The starting design was a 68-residue minibinder modelled against CpmJ, a protein from Halomonas.

Target sequence: MSKHLFFLLVYFFSTNAMAFSQLELTDGVNRIDLNRNGMEDYVIASIYDRNMSYSNNSLTFFIRLPNGELSIIPAANRDTFTWLDHRIFSGAITIRDNRLFESDNGVFLVVAKKHTENRDLFGPGPFTFEVYGIQQSSQHPGAPLYEWSLLKTFESTGQHASSEQAFLEIDAEALKRGNN

Starting binder: MKSRSTQLLEELFEAIAEKGIPVTVQGFYGKDSENLIKIYDEDDNLLIDISKSSIKVYDEDGELIYES

Co-folded model of the target and the binder:
Amino acid sequence: MSKHLFFLLVYFFSTNAMAFSQLELTDGVNRIDLNRNGMEDYVIASIYDRNMSYSNNSLTFFIRLPNGELSIIPAANRDTFTWLDHRIFSGAITIRDNRLFESDNGVFLVVAKKHTENRDLFGPGPFTFEVYGIQQSSQHPGAPLYEWSLLKTFESTGQHASSEQAFLEIDAEALKRGNN
Amino acid sequence: MKSRSTQLLEELFEAIAEKGIPVTVQGFYGKDSENLIKIYDEDDNLLIDISKSSIKVYDEDGELIYES
């Protein structure tokens, strides 16, 4: 059995290991090319704690426009500019969180939401995932040039106490634009 | 040709990113005329205040040095 076979197996593993990943964010400003156009954008990852007993984590997005200007991207509901987590029980359990992932198909914002209706929120429970991508709008003049567009929604296969465990279910198949 | 507000935002963001300085972001929602993003340094000094109509940048003494 030759070293050529071993080399091929090592090479194959290396290429597959780069299929997708969660983007690791530093508190503060992060440079990320959110729409894969070769221009770096800014993602602010920070604590949002001015009016609450416990802090929340937040994500705020500024995209570089083709003319070089920076523009803030509102959250999908368009009533706010930042994406907040939701923590309960003194921060022990996160029932809503937002994370950036990347794959060969682009950069995606994944929201994990724990089902809370008629449930014990301490125990494991199902999650709904929403996968968002940056889309260039062409719907009408005057509309935002870029927005977070919901690409797909699906349910977790397992039950989890907190979003941290739920996000481990995200894989490359979930991280696609327009693929059904 | 970048606007003055973009130049200031870019300079500030690049400085924060290079130094790895943590910041606090405060977002508001509800009444859309006052939806704001406020960015503070670790000493709670307001650096940037973003509204629907303007971007304001402050110096270390809390004085407004730019408003778009």

The binder laid its first helix and several strands against a site made mostly of target strands. From the helix, F13 packed against target V29, Y42, I44 and F62, while E10 and E14 formed salt bridges with target R64 and R31, respectively. Binder S3 and T6 hydrogen-bonded to target E69, and the first strand ran past target S46 and Y48. All structures here were computed, and every verdict on binding is a prediction from a modelled interface, not a measurement.

## Round 1

M1E, F13M and A17Q together were predicted to make binding inferior to that of the starting design. No reliable pose emerged. Losing the F13 ring from its largely hydrophobic patch was a plausible cause, though not an isolated one.

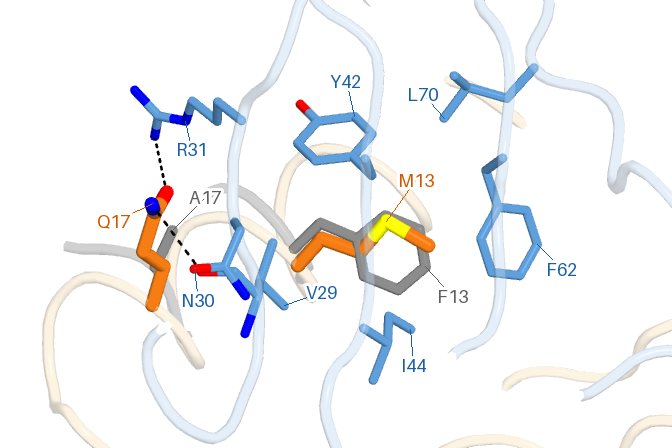
F13M and A17Q near target V29, Y42, I44 and F62, with old side chains gray, new ones orange and target residues blue. These views use one predicted model apiece and draw its polar contacts as dashes; the text goes by what most predictions agree on, which may be fewer bonds.

## Round 2

Predicted binding for the K2L, V23Q and V25Y variant seemed level with the starting design. L2 removed a positive charge near target R64, and Y25 paired its backbone with target I47 and D49. However, the pose shifted and binder G27 lost its hydrogen bond to target Y48, so gains and losses may have cancelled.

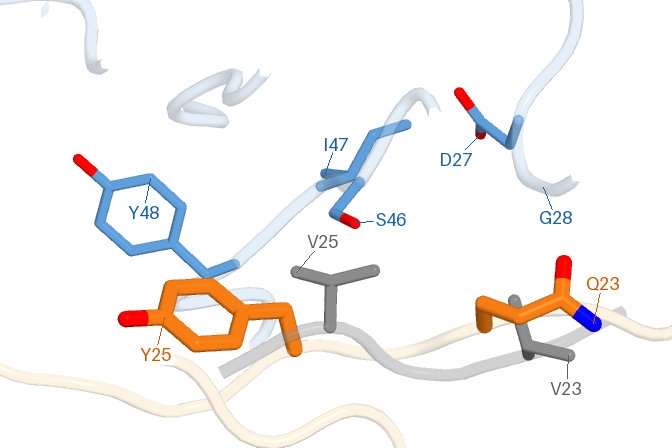
V25Y and V23Q near target S46, I47 and Y48, with the old binder laid onto the new pose.

## Round 3

For G27T, the prediction was much better binding, and this variant became the current lead. In the first strand, glycine had offered a backbone hydrogen bond to target Y48. Threonine instead hydrogen-bonded to target T80 and the F81 backbone and packed against T82. Its small, branched, hydroxyl-bearing side chain apparently suited this partly polar loop.

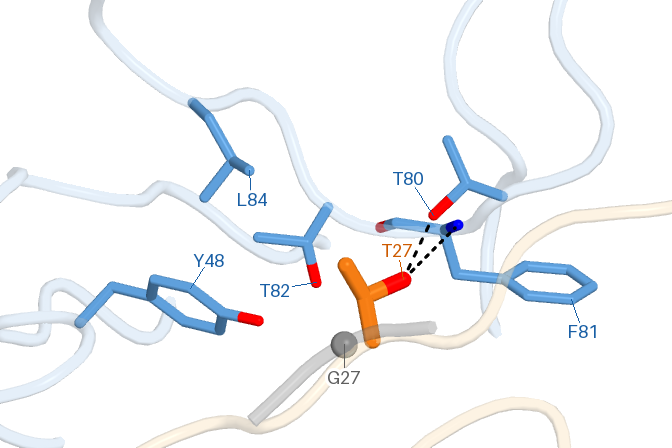
G27T beside target Y48, T80, F81 and T82.

## Round 4

T24K, G30P and I37L were predicted to make binding superior to that of the current lead, and all were carried forward. P30 rested against target D79, which glycine had only grazed, and may have stiffened its loop. In the second strand, L37 kept contact with target T60 but exchanged I72 for F62. K24 remained peripheral. No mutation could be credited individually.

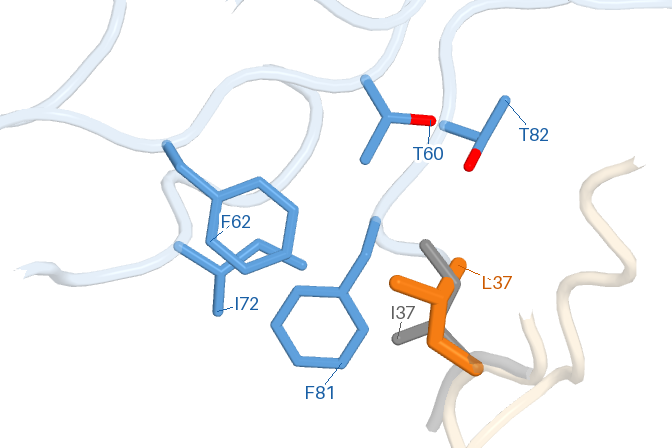
I37L among target T60, F62 and I72.

## Round 5

Modelled binding for E14I, E18S and P30D seemed far weaker than for the current lead. Isoleucine could not reproduce the salt bridge and hydrogen bond that E14 made with target R31 and Y42. D30 also gave up proline's contact with target D79, whose negative charge may have repelled it.

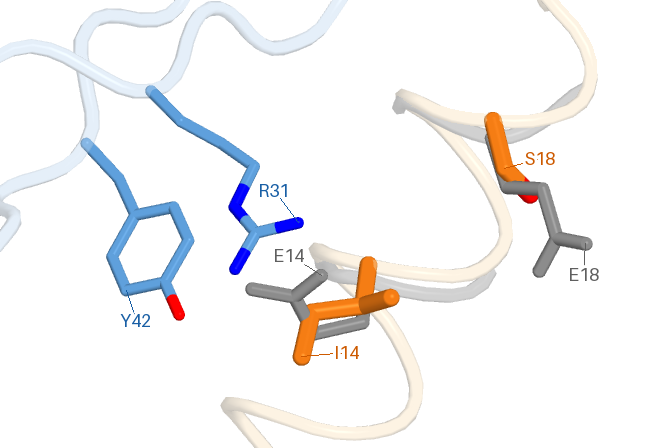
E14I and E18S near target R31 and Y42.

## Round 6

The forecast for V23R was much worse binding. Valine had only brushed target G28 and the I44–I47 stretch, arginine found no lasting partner, and binder Y29 lost contact with target T80. These small changes hardly explained the drop, though a long, charged residue may have unsettled the strand.

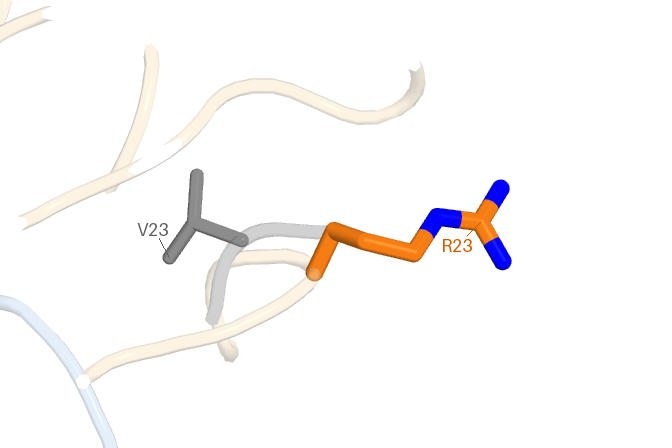
V23R, with the old binder laid onto the new pose and no target residue close enough to draw.

## Round 7

K2N, A17E and I50M left predicted binding inferior to that of the current lead. E17 gained a salt bridge with target R31, and M50 reached target I72. Yet binder T6 lost its hydrogen bond to target E69 and F13 lost a contact with target L70, perhaps outweighing the gains.

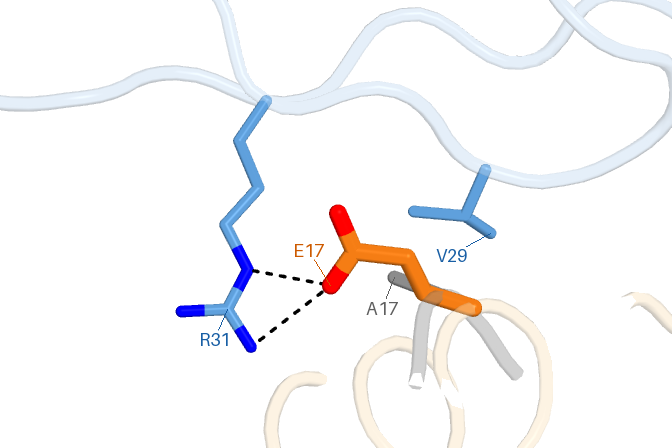
A17E beside target V29 and R31.

## Round 8

Predicted affinity with F13L, E14K and I39V seemed far below the current lead's. The smaller L13 retained target V29 and Y42 but no longer reached I44, F62 or L70. K14 replaced the salt bridge to target R31 with a like charge. Both changes probably hurt, whereas position 39 remained marginal.

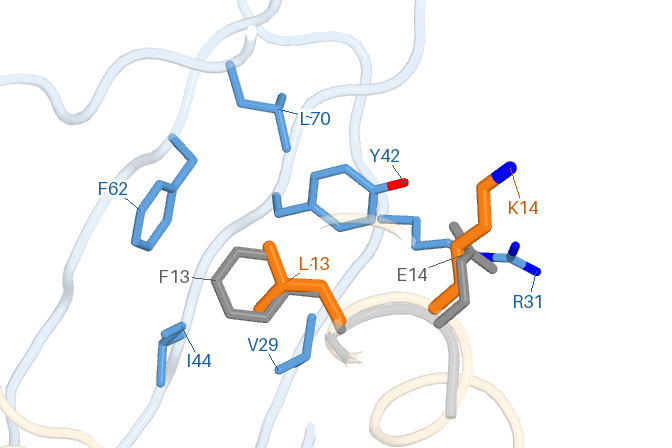
F13L and E14K near target V29, R31, Y42 and F62.

## Round 9

For F13I, G20R and Q26E, much worse binding was predicted, and the complex could not be modelled with confidence. Binder G20 and Q26 had scarcely met the target, so suspicion fell on the loss of the aromatic ring at position 13.

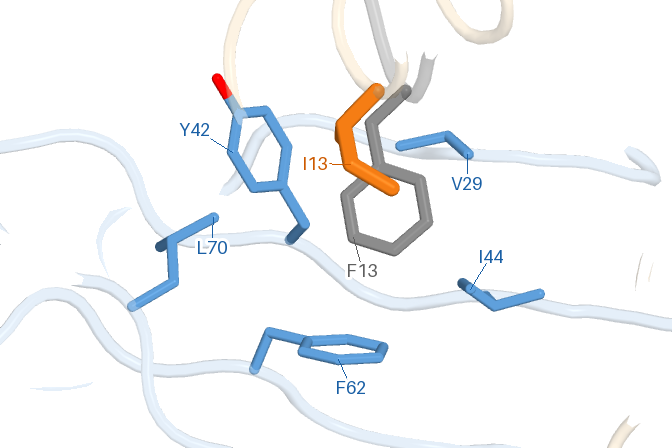
F13I against target V29, Y42, I44, F62 and L70.

## Round 10

E18V, Y29F and I39V were expected to weaken binding relative to the current lead. F29 lacked the tyrosine hydroxyl but kept target T80 and added D79, while positions 18 and 39 stayed at the fringe. The contacts did not account for the decline.

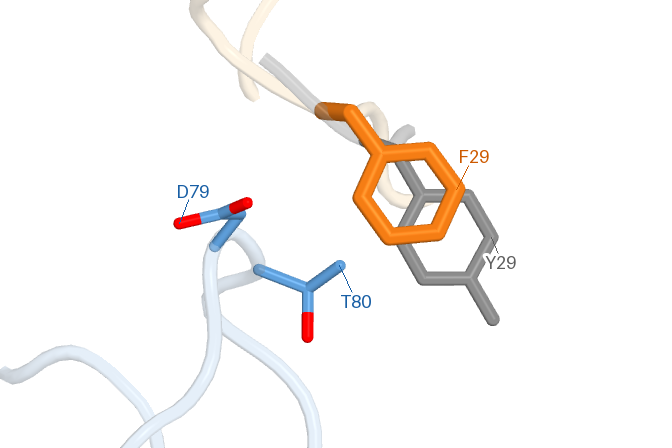
Y29F beside target D79 and T80.

## Round 11

Computed binding for Q26I, T27L and D49E seemed far weaker than for the current lead. L27 still touched target T82 but had no hydroxyl to offer the loop, and binder L36 lost contact with target F81. Neither I26 nor E49 engaged the target steadily.

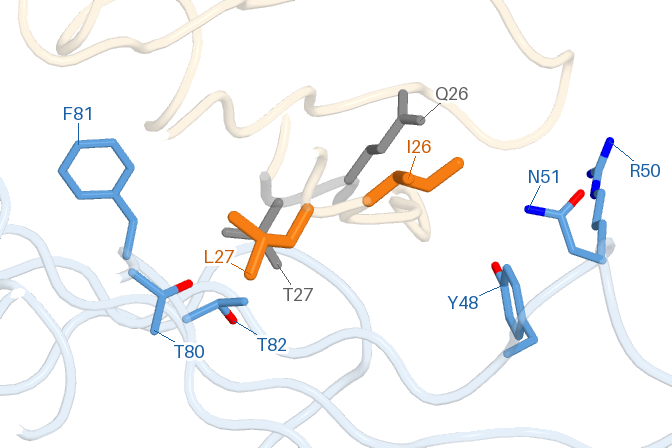
T27L and Q26I near target R50, T80, F81 and T82.

## Round 12

For T27L alone, the prediction was again much worse binding. Leucine packed against target L84 rather than T82. This mutation was therefore enough to explain the previous round, and suggested that a larger, purely hydrophobic side chain fitted the loop poorly.

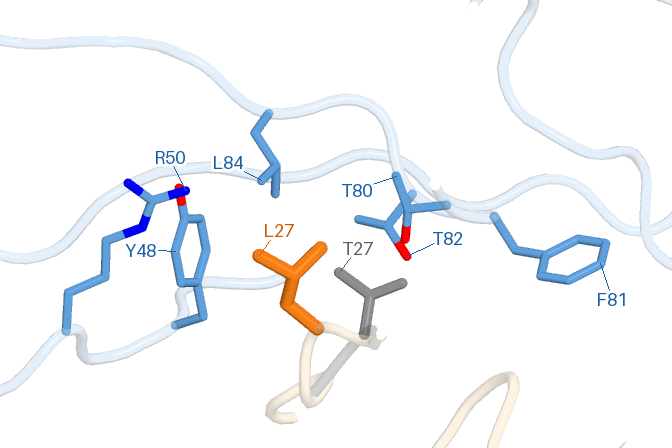
T27L near target T80, F81, T82 and L84.

## Round 13

F13L, T27V and I65K made modelled binding inferior to that of the current lead. L13 again fell short of target I44, F62 and L70, and K65 made no contact. V27, shaped like threonine, packed against target T80 and T82. The decline was milder than with leucine there, hinting that shape mattered at position 27.

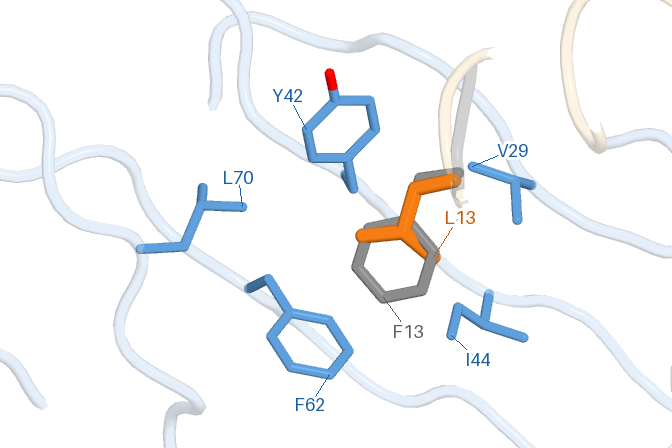
F13L against target V29, Y42, I44, F62 and L70.

## Round 14

Predicted binding with L12A, D32N and I65K seemed stronger, and this variant became the current lead. None of these positions steadily touched the target before or after. Any benefit was probably indirect, perhaps through the binder's fold or its more positive charge.

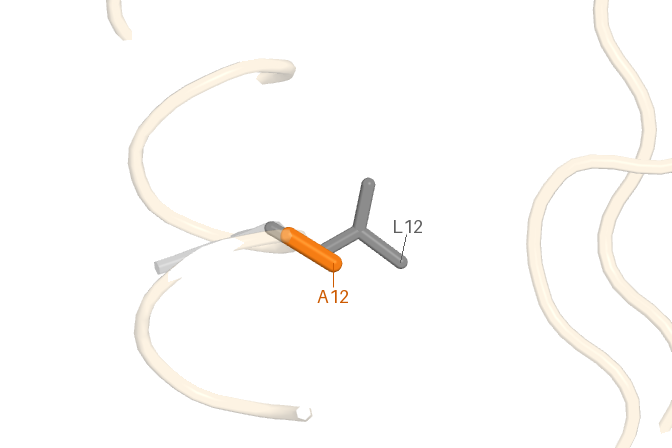
L12A, with no target residue close enough to draw.

## Round 15

The forecast for Q7K, N35D and I55V was essentially no change in binding, and the current lead was retained. These positions, in the helix, a loop and the fourth strand, stayed clear of the target.

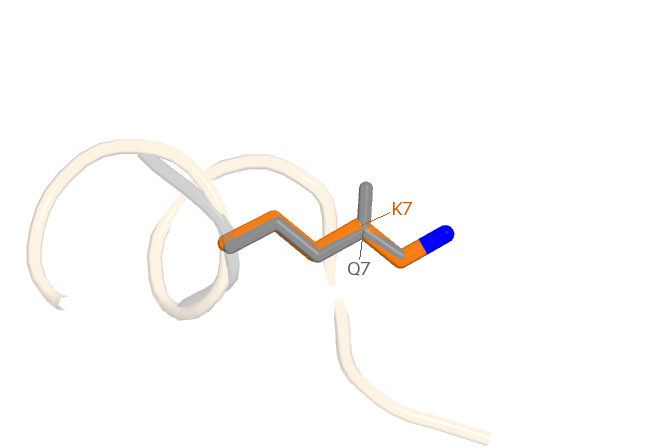
Q7K, with no target residue close enough to draw.

## Round 16

T6N, F13E and Q26R were predicted to leave binding far inferior to that of the current lead, and no dependable pose was found. Glutamate would have put a charge into the hydrophobic patch that F13 filled. Replacing T6 also risked its hydrogen bonds to target E69 and the L70 backbone.

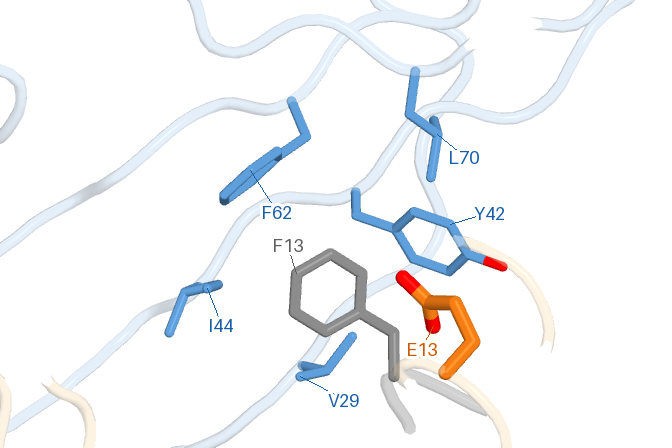
F13E near target V29, Y42, I44 and F62, with the variant laid onto the earlier design's pose.

## Round 17

Modelled binding for I21F, V23A and I50M seemed far weaker than for the current lead. A23 loosened valine's packing against target G28, and binder P30 lost contact with target F81. F21 stayed peripheral and M50 kept target F62, so the contacts explained the drop only in part.

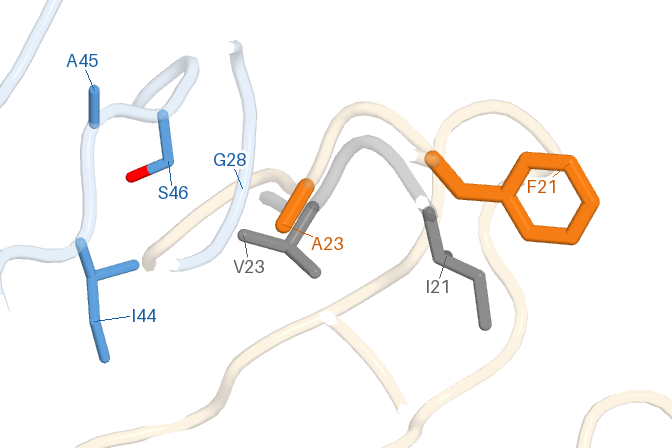
V23A and I21F near target G28, I44, A45 and S46.

## The final design and the target's preferences

The best design came from round 14 and carried L12A, T24K, G27T, G30P, D32N, I37L and I65K. It had a confidently modelled interface and was predicted to bind far better than the starting design.

Final binder: MKSRSTQLLEEAFEAIAEKGIPVKVQTFYPKNSENLLKIYDEDDNLLIDISKSSIKVYDEDGELKYES

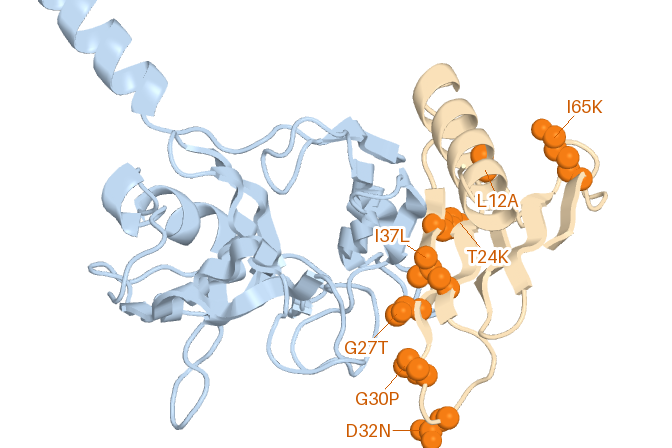
The final complex, with the target pale blue, the binder pale orange and side chains that differ from the start as orange spheres.

The predictions favored phenylalanine at binder position 13, spanning target V29, Y42, I44, F62 and L70. Every variant that replaced it fared worse, although always alongside other mutations. The clearest evidence concerned position 27, where threonine, able to pack and hydrogen-bond against the target's T80–T82 loop, far outperformed glycine and leucine.

Around these anchors, the favored designs kept glutamates at positions 10 and 14 opposite target R64 and R31, and hydroxyl side chains at 3 and 6 beside target E69. Hydrophobic L37 and I50 covered target F62, P30 rested on target F81, and compact V23 sat against target G28. The models argued against smaller or charged residues at 13, loss of the acid at 14, arginine at 23 and leucine at 27.